Fitting a helical minibinder to the loops of an alpha-galactosidase

A protein surface built largely from loops poses a mixed chemical problem. Greasy side chains lie next to charged ones, and between them run stretches of exposed backbone, all of which a binder must accommodate as it pushes the water aside. The site considered here, on alpha-galactosidase from Acrobeloides nanus, is such a surface, with a helical stretch alongside the loops. The binder is a small protein of 92 residues.

The target sequence is: MWLKSLLLLLVVLEYADSLNNGLASPCSQWGNSVLQMIDYFVANQDKLIPVQGPGFFHDPDMIIVGNNAITPDQARAQMSIWSIWSAPLIMSNDLRDLPPGHKEILLNKYVIAVDQDPLGIMGRMVVQKGNIMTFVKAMTPSYSFVLSDVGLNNTKGYNVIDLWAQKVVGTYLPSSTYTATVNATGVHFIKAIALA

The starting design is: GRSRDDLDFVRYVYLQLIAGARGPYRAARRRHVVRSVRPAFEQLLRRSTSEEDRRVFRESLAILARSSSPAALQRVARKLDEVFGAGAGLSR

Computed backbone of the complex, before any changes:
Amino acid sequence: MWLKSLLLLLVVLEYADSLNNGLASPCSQWGNSVLQMIDYFVANQDKLIPVQGPGFFHDPDMIIVGNNAITPDQARAQMSIWSIWSAPLIMSNDLRDLPPGHKEILLNKYVIAVDQDPLGIMGRMVVQKGNIMTFVKAMTPSYSFVLSDVGLNNTKGYNVIDLWAQKVVGTYLPSSTYTATVNATGVHFIKAIALA
Amino acid sequence: GRSRDDLDFVRYVYLQLIAGARGPYRAARRRHVVRSVRPAFEQLLRRSTSEEDRRVFRESLAILARSSSPAALQRVARKLDEVFGAGAGLSR
């Protein structure tokens, strides 16, 4: 039961501005650097997905987070798609030139964790309806539970110890969610010590 | 010690090095990664008040001055993770 996780991403793209408007710039960085790359990867994903993994990551070119030519929504969209692809997140810009709002987009640890998933499986576009694409990504298997759901109801909380790692994981309340990754055929073994 | 802003820069540098090491890139793209992170290391070195941390930044710069190979990028990235926790929440 604990062998796979799937992540769903919905992205709205601005195809009309890039492809169908003869008055819009045909050479915008969003259109040329991001949308054309997305179209290429999606069109070829059946060939690209099976060969990607540790040691062999496809390069959809540099992320342009920090570029004045794109909006924050476009920056988040690229960052999301590159992350679901487990693409290398190489920026075109110097770190010292990173605007404050773009720094937060680039350094979002939850988004980066998707990109850095140990399996490195490239995400797949599975449904497109108009300008909305739906992607899914197979992730390293994990298990989650709420402590109260398994009978851990001490209102003062618990210290949790990962027994095989021989370390304290942290302090949890009955309402807290505990999440662990478990390798194939592996185990995660914890002890929850009630606090006084 | 270590300011929140400096730790953010270390994490950003870590991510660039990992990205450069993971792909089948030509050497020119890996050299781009080294050029983009060098100024961040120099700023960290100037701002640091810890000699242990300064030594890590100097050693990292020295490694990257000699090589932009995937192995060199990975070696520096591992050191940043070990010393600063730069990969925390990103590894298994």

All structures and binding outcomes here are computational estimates, and none has been measured. Each variant is made from the working design, meaning the best one so far, and is compared with it.

The first variant changes binder Gln16 to Leu, in helix 1, and it ranks worse. The mutation trades an amide that can form hydrogen bonds for a hydrocarbon of similar size. Neither the starting design nor this variant can be placed reliably on the target, so there are no contacts to explain the difference. Gln16 stays.

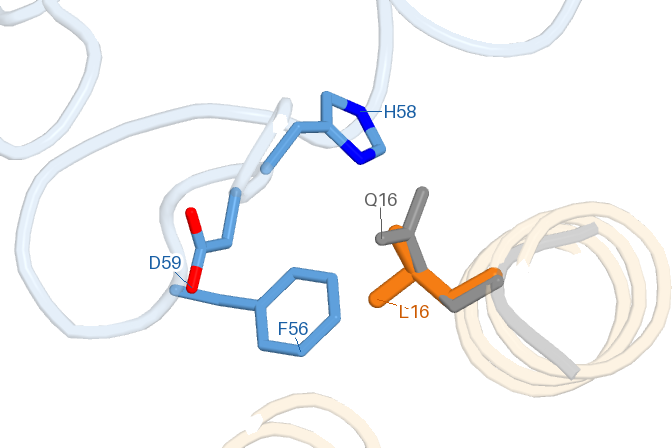
Gln16 to Leu near target Phe56, His58 and Asp59, with the old binder laid onto the new pose, the old side chain in gray, the new one in orange and target residues in blue. In every panel, a dashed line is a polar contact in that particular model; the description keeps to bonds found in a majority of the models.

Earlier in the same helix, binder Phe9 to Leu sends computed binding sharply up. The binder now takes a well-defined position, with Leu9 resting against target Arg96. Leucine keeps the site hydrophobic but is smaller than phenylalanine and has no rigid ring, which may let the helix settle closer to the surface. That is an inference, since the placement of Phe9 is uncertain. This variant becomes the working design.

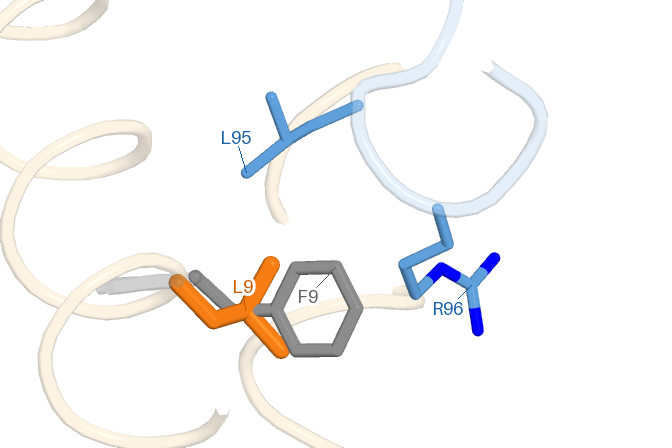
Phe9 to Leu on the binder, with target Leu95 and Arg96.

Binder Arg22 to Glu, toward the end of helix 1, greatly reduces predicted binding. In the working design the arginine lies against target Phe57 and engages target Asp115 through both a salt bridge and a hydrogen bond to its backbone. Glutamate cannot donate that bond and would bring a negative charge up to the aspartate, which may be why the variant has no dependable position on the target. Arg22 is retained.

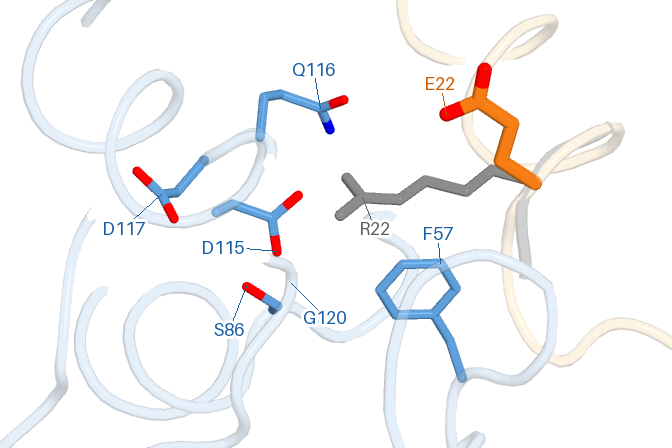
Arg22 to Glu, with the variant laid onto the earlier design's pose near target Phe57, Ser86, Asp115 and Asp117.

The next variant pairs binder Ala19 to Val, in helix 1, with His32 to Leu, in helix 2. Predicted affinity falls steeply, and the arrangement of the complex becomes uncertain. Ala19 sits against target Pro88 and Leu89, where a branched valine might be crowded. His32 touches target Met62 and forms a hydrogen bond with the backbone of target Met91, which a leucine side chain cannot do. Either mutation or both could be responsible, and neither is kept.

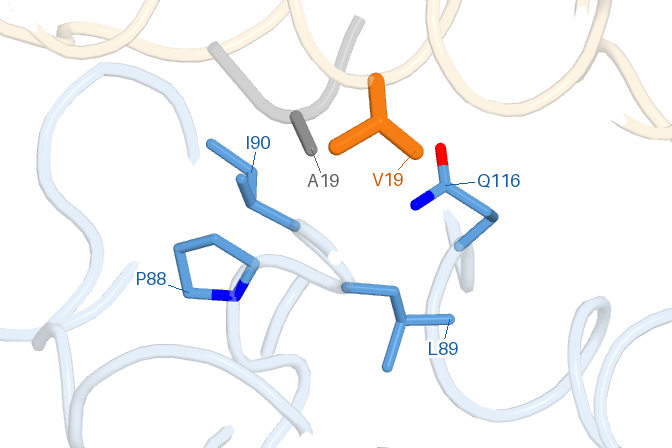
Ala19 to Val on the binder, beside target Pro88, Leu89, Ile90 and Gln116.

Changing binder Arg29 to Tyr, in helix 2, is predicted to destabilize the complex severely. The arginine forms salt bridges with target Asp59 and Asp61 while lying along target Met62 and Ile90. A flexible chain with a charged tip suits this mixture of acidic and greasy neighbors. Tyrosine puts a broad, neutral ring in its place, so both shape and charge may contribute to the loss of a well-defined complex. The working design keeps Arg29.

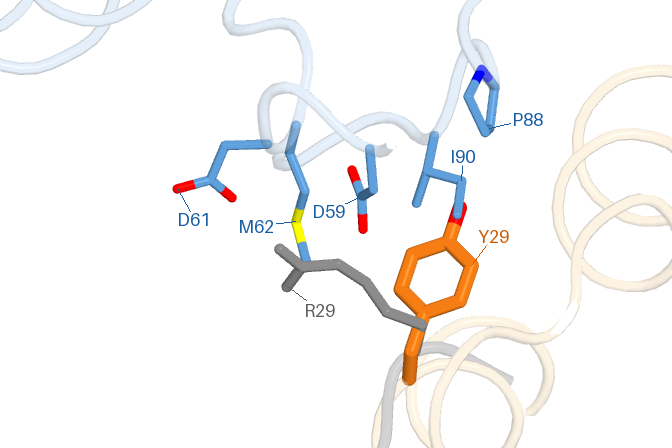
Arg29 to Tyr, with the variant laid onto the earlier design's pose among target Asp59, Asp61, Met62 and Ile90.

With binder Gln16 to Val, the design ranks far worse and can no longer be placed with confidence. In the working design, Gln16 lies against target Ile90 and Met91 and forms hydrogen bonds with the backbone of target Leu89 and Met91. Valine is shorter, has no polar group and is less comfortable in a helix. Together with the earlier leucine result, this suggests that the position needs a partner for the target's backbone, however hydrophobic the surrounding side chains look. The mutation is dropped.

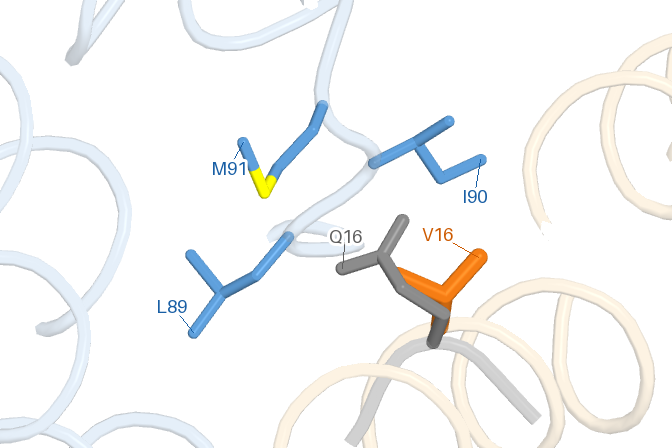
Gln16 to Val on the binder, with target Leu89, Ile90 and Met91.

Binder Arg29 to Lys leaves predicted binding about unchanged. The lysine only grazes target Met62 and does not reproduce the arginine's salt bridges, and binder His32 loses its contact with Met62 and its bond to the Met91 backbone. The binder's nearby loop may compensate: Pro24 now meets target Asp59, and Tyr25 forms a hydrogen bond with that aspartate and touches target Ile90. The salt bridges themselves therefore seem dispensable, at least with a flexible, positive residue here. With no clear gain, Arg29 stays.

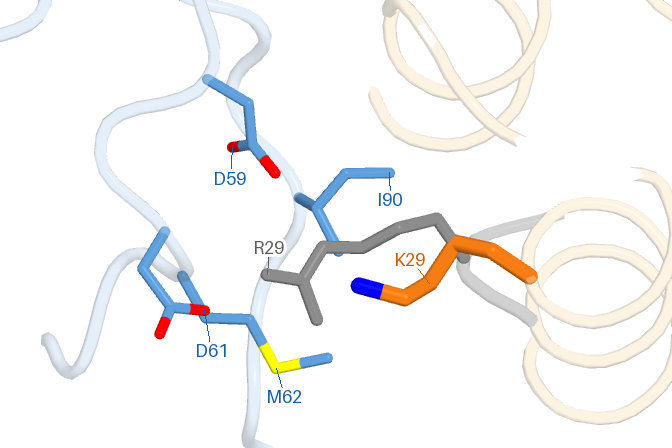
Arg29 to Lys on the binder, with target Asp59, Asp61, Met62 and Ile90.

Back in helix 1, binder Ala19 to Ser improves predicted binding. Serine keeps the alanine's contacts with target Pro88 and Leu89 and adds a hydrogen bond to the Leu89 backbone. A hydroxyl is probably small enough to fit here while giving that backbone a polar partner. Contacts also shift along the helix, where binder Leu9 gains target Leu95, and binder Tyr12 leaves target Met91 and picks up Leu98 and Lys103. Ser19 joins the working design.

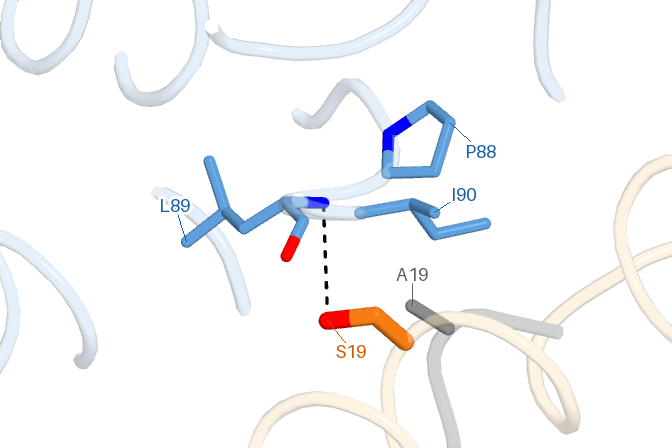
Ala19 to Ser on the binder, next to target Pro88, Leu89 and Ile90.

Binder Tyr12 to Trp, also in helix 1, ranks about the same. Tyrosine reaches across target Leu95, Leu98, Lys103, Leu106 and Leu107, whereas tryptophan rests on Met91 and Leu95. Binder Gln16 also loses touch with target Ile90 and Leu95, as does binder Pro39 with target Arg96. The contacts do not explain why these losses cost so little. The larger ring offers no predicted advantage and is not carried forward.

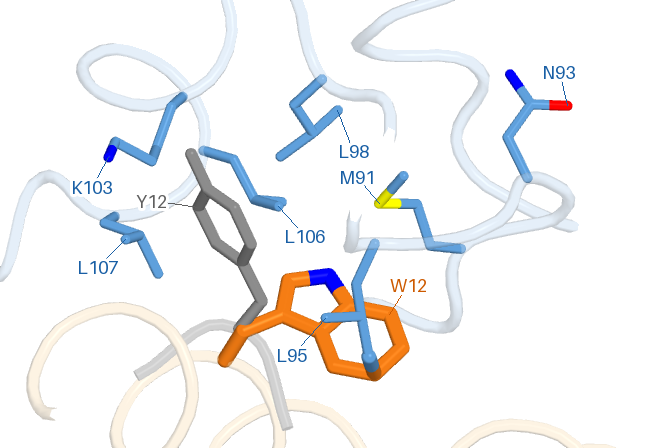
Tyr12 to Trp on the binder, among target Met91, Leu95, Leu98, Lys103, Leu106 and Leu107.

Mutating binder Ser19 to Leu drives computed binding far down, leaving no reliable placement on the target. Leucine gives up the hydrogen bond to the backbone of target Leu89 and needs much more room beside Pro88. Alanine lacks that bond too and still supports a well-defined complex, so bulk is the likelier problem. The earlier variant containing Val19 fits this reading, although its second mutation prevents a firm conclusion. Ser19 remains.

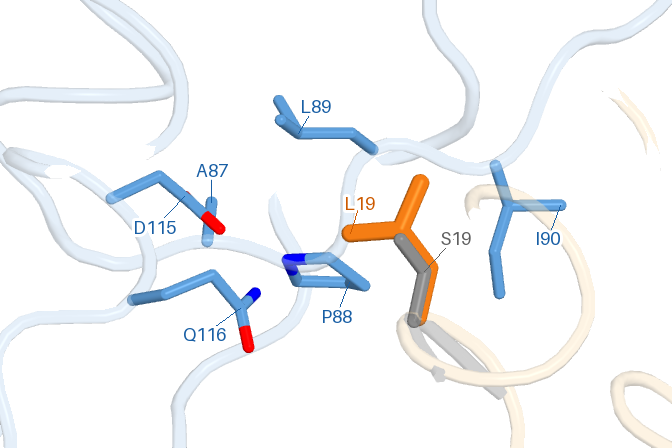
Ser19 to Leu, with the variant laid onto the earlier design's pose near target Pro88, Leu89, Ile90 and Gln116.

In the loop at the binder's C-terminal end, Leu90 to Phe makes predicted affinity rise. The leucine touches target Leu107 and Ile112, while the phenylalanine keeps Ile112 and exchanges Leu107 for Lys109. A flat ring can lie well against an isoleucine and the hydrocarbon stem of a lysine, which offers a tentative explanation. Phe90 enters the working design.

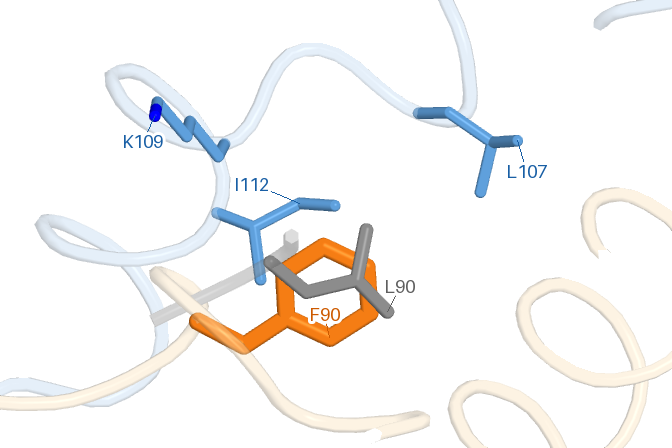
Leu90 to Phe on the binder, with target Leu107, Lys109 and Ile112.

At the same position, binder Phe90 to Glu leaves computed binding roughly level. Glutamate makes no lasting contact with the target, so the ring's contacts with Lys109 and Ile112 disappear, along with a salt bridge between binder Asp5 and target Lys103. This weakens the explanation just offered: if the ring's packing were decisive, removing it should carry a cost. The contacts do not account for both results, and the position appears fairly tolerant. The working design keeps Phe90.

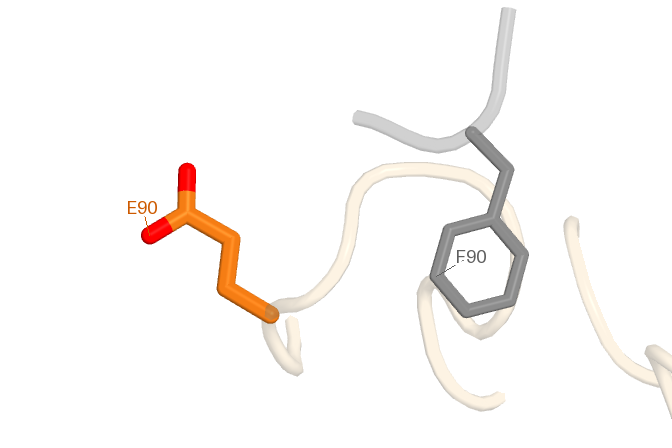
Phe90 to Glu, with the old binder laid onto the new pose and no target residue close enough to be drawn.

Another variant combines binder Leu9 to Tyr with Arg29 to Glu, and it ranks far worse. Tyr9 holds on to target Leu95 but loses the leucine's contact with Arg96. Glu29 finds no steady partner, giving up the salt bridges to target Asp59 and Asp61 and the contacts with Met62 and Ile90. Binder Tyr12 also comes away from target Leu98, Lys103 and Leu107, although binder Ser19 gains target Ile90. Repulsion between Glu29 and the aspartates is plausible, and so is a poor fit for another aromatic ring at position 9. The two effects cannot be separated, and both mutations are discarded.

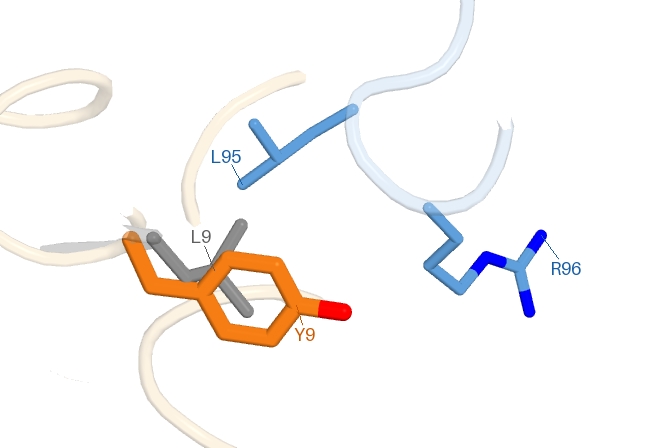
Leu9 to Tyr on the binder, with target Leu95 and Arg96.

Binder Tyr12 to Leu, together with Arg92 to Pro at the very end of the chain, is predicted to stabilize the complex. Leu12 gives up the tyrosine's contact with target Lys103 but keeps Leu98, Leu106 and Leu107, a natural match of aliphatic side chains. Where Arg92 only brushes target Thr140 and Thr181, the compact Pro92 sits against Pro118 and Thr181.

Other contacts adjust as well. Binder Leu15 moves from target Leu106 to Met91, while binder Ser19 and His32 gain target Ile90 and Ser92, respectively. Binder Gln16 loses its bond to the backbone of target Leu89, and binder Arg22 parts from target Gln116. Neither mutation is tested alone, so the credit belongs to the pair, and both pass into the working design.

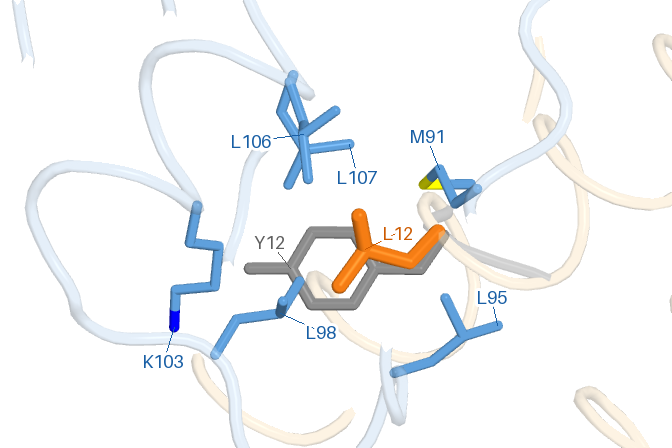
Tyr12 to Leu on the binder, among target Leu95, Leu98, Lys103, Leu106 and Leu107.

Binder Arg22 to His makes little difference to predicted affinity. Histidine loses the arginine's salt bridge and backbone hydrogen bond with target Asp115, but it preserves the contact with target Phe57 and a hydrogen bond to the Ser86 backbone, and it adds a contact with Pro88. A full positive charge thus seems optional here. The large drop with glutamate more likely reflects an acid facing Asp115, or poorer packing, than the missing salt bridge alone. Arg22 is kept.

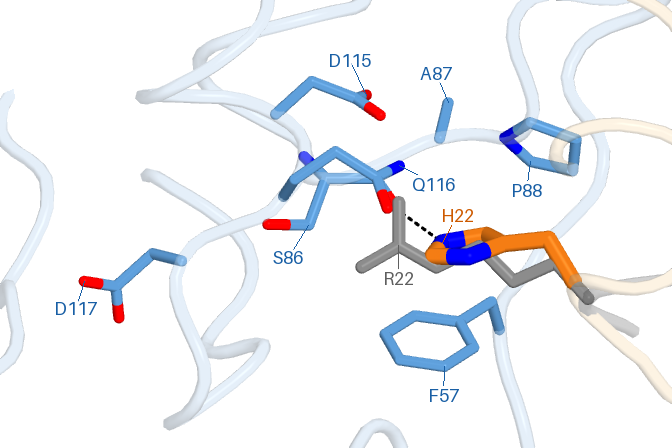
Arg22 to His on the binder, with target Phe57, Ser86, Pro88 and Asp115.

The best design overall carries Phe9 to Leu, Tyr12 to Leu, Ala19 to Ser, Leu90 to Phe and Arg92 to Pro. It ranks far better than the start, and its interface is predicted with confidence.

Its sequence is: GRSRDDLDLVRLVYLQLISGARGPYRAARRRHVVRSVRPAFEQLLRRSTSEEDRRVFRESLAILARSSSPAALQRVARKLDEVFGAGAGFSP

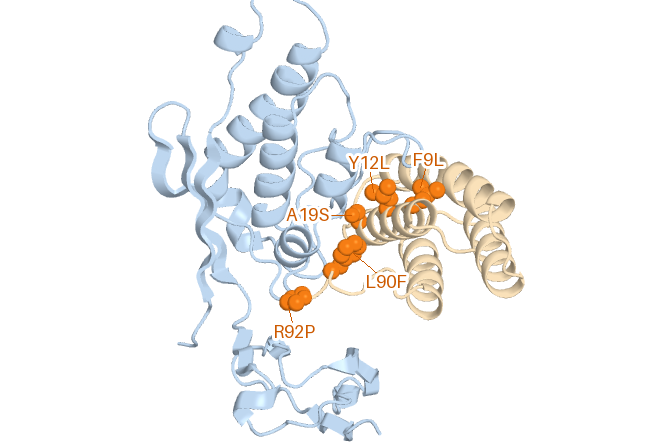
The whole final complex, with the target in pale blue, the binder in pale orange and the side chains that differ from the start as orange spheres.

Against this target, the predictions favor a first helix whose binding face changes character along its length. Binder Leu9, Leu12 and Leu15 cover the hydrophobic surface around target Met91, Leu95, Leu98, Leu106 and Leu107, with binder Asp5 and Asp8 pairing with target Lys103 beside it. Leucine is strongly preferred to phenylalanine at position 9, while position 12 also accepts large rings. Farther along, the favored residues are polar ones that reach the target's backbone: Gln16 for target Met91 and a small Ser19 for target Leu89.

Near the target's acidic residues, the predictions favor side chains that combine packing with a hydrogen bond donor or a positive charge. That means arginine or histidine at binder position 22, by target Phe57 and Asp115, and arginine or lysine at position 29, by target Asp59 and Asp61. Binder His32 adds another bond to the target's backbone, and Phe90 and Pro92 extend the interface, though their individual contacts are of less certain value. The changes to avoid, by these predictions, are an aliphatic replacement for Gln16, bulk at position 19, an acid at position 22, and tyrosine or probably an acid at position 29.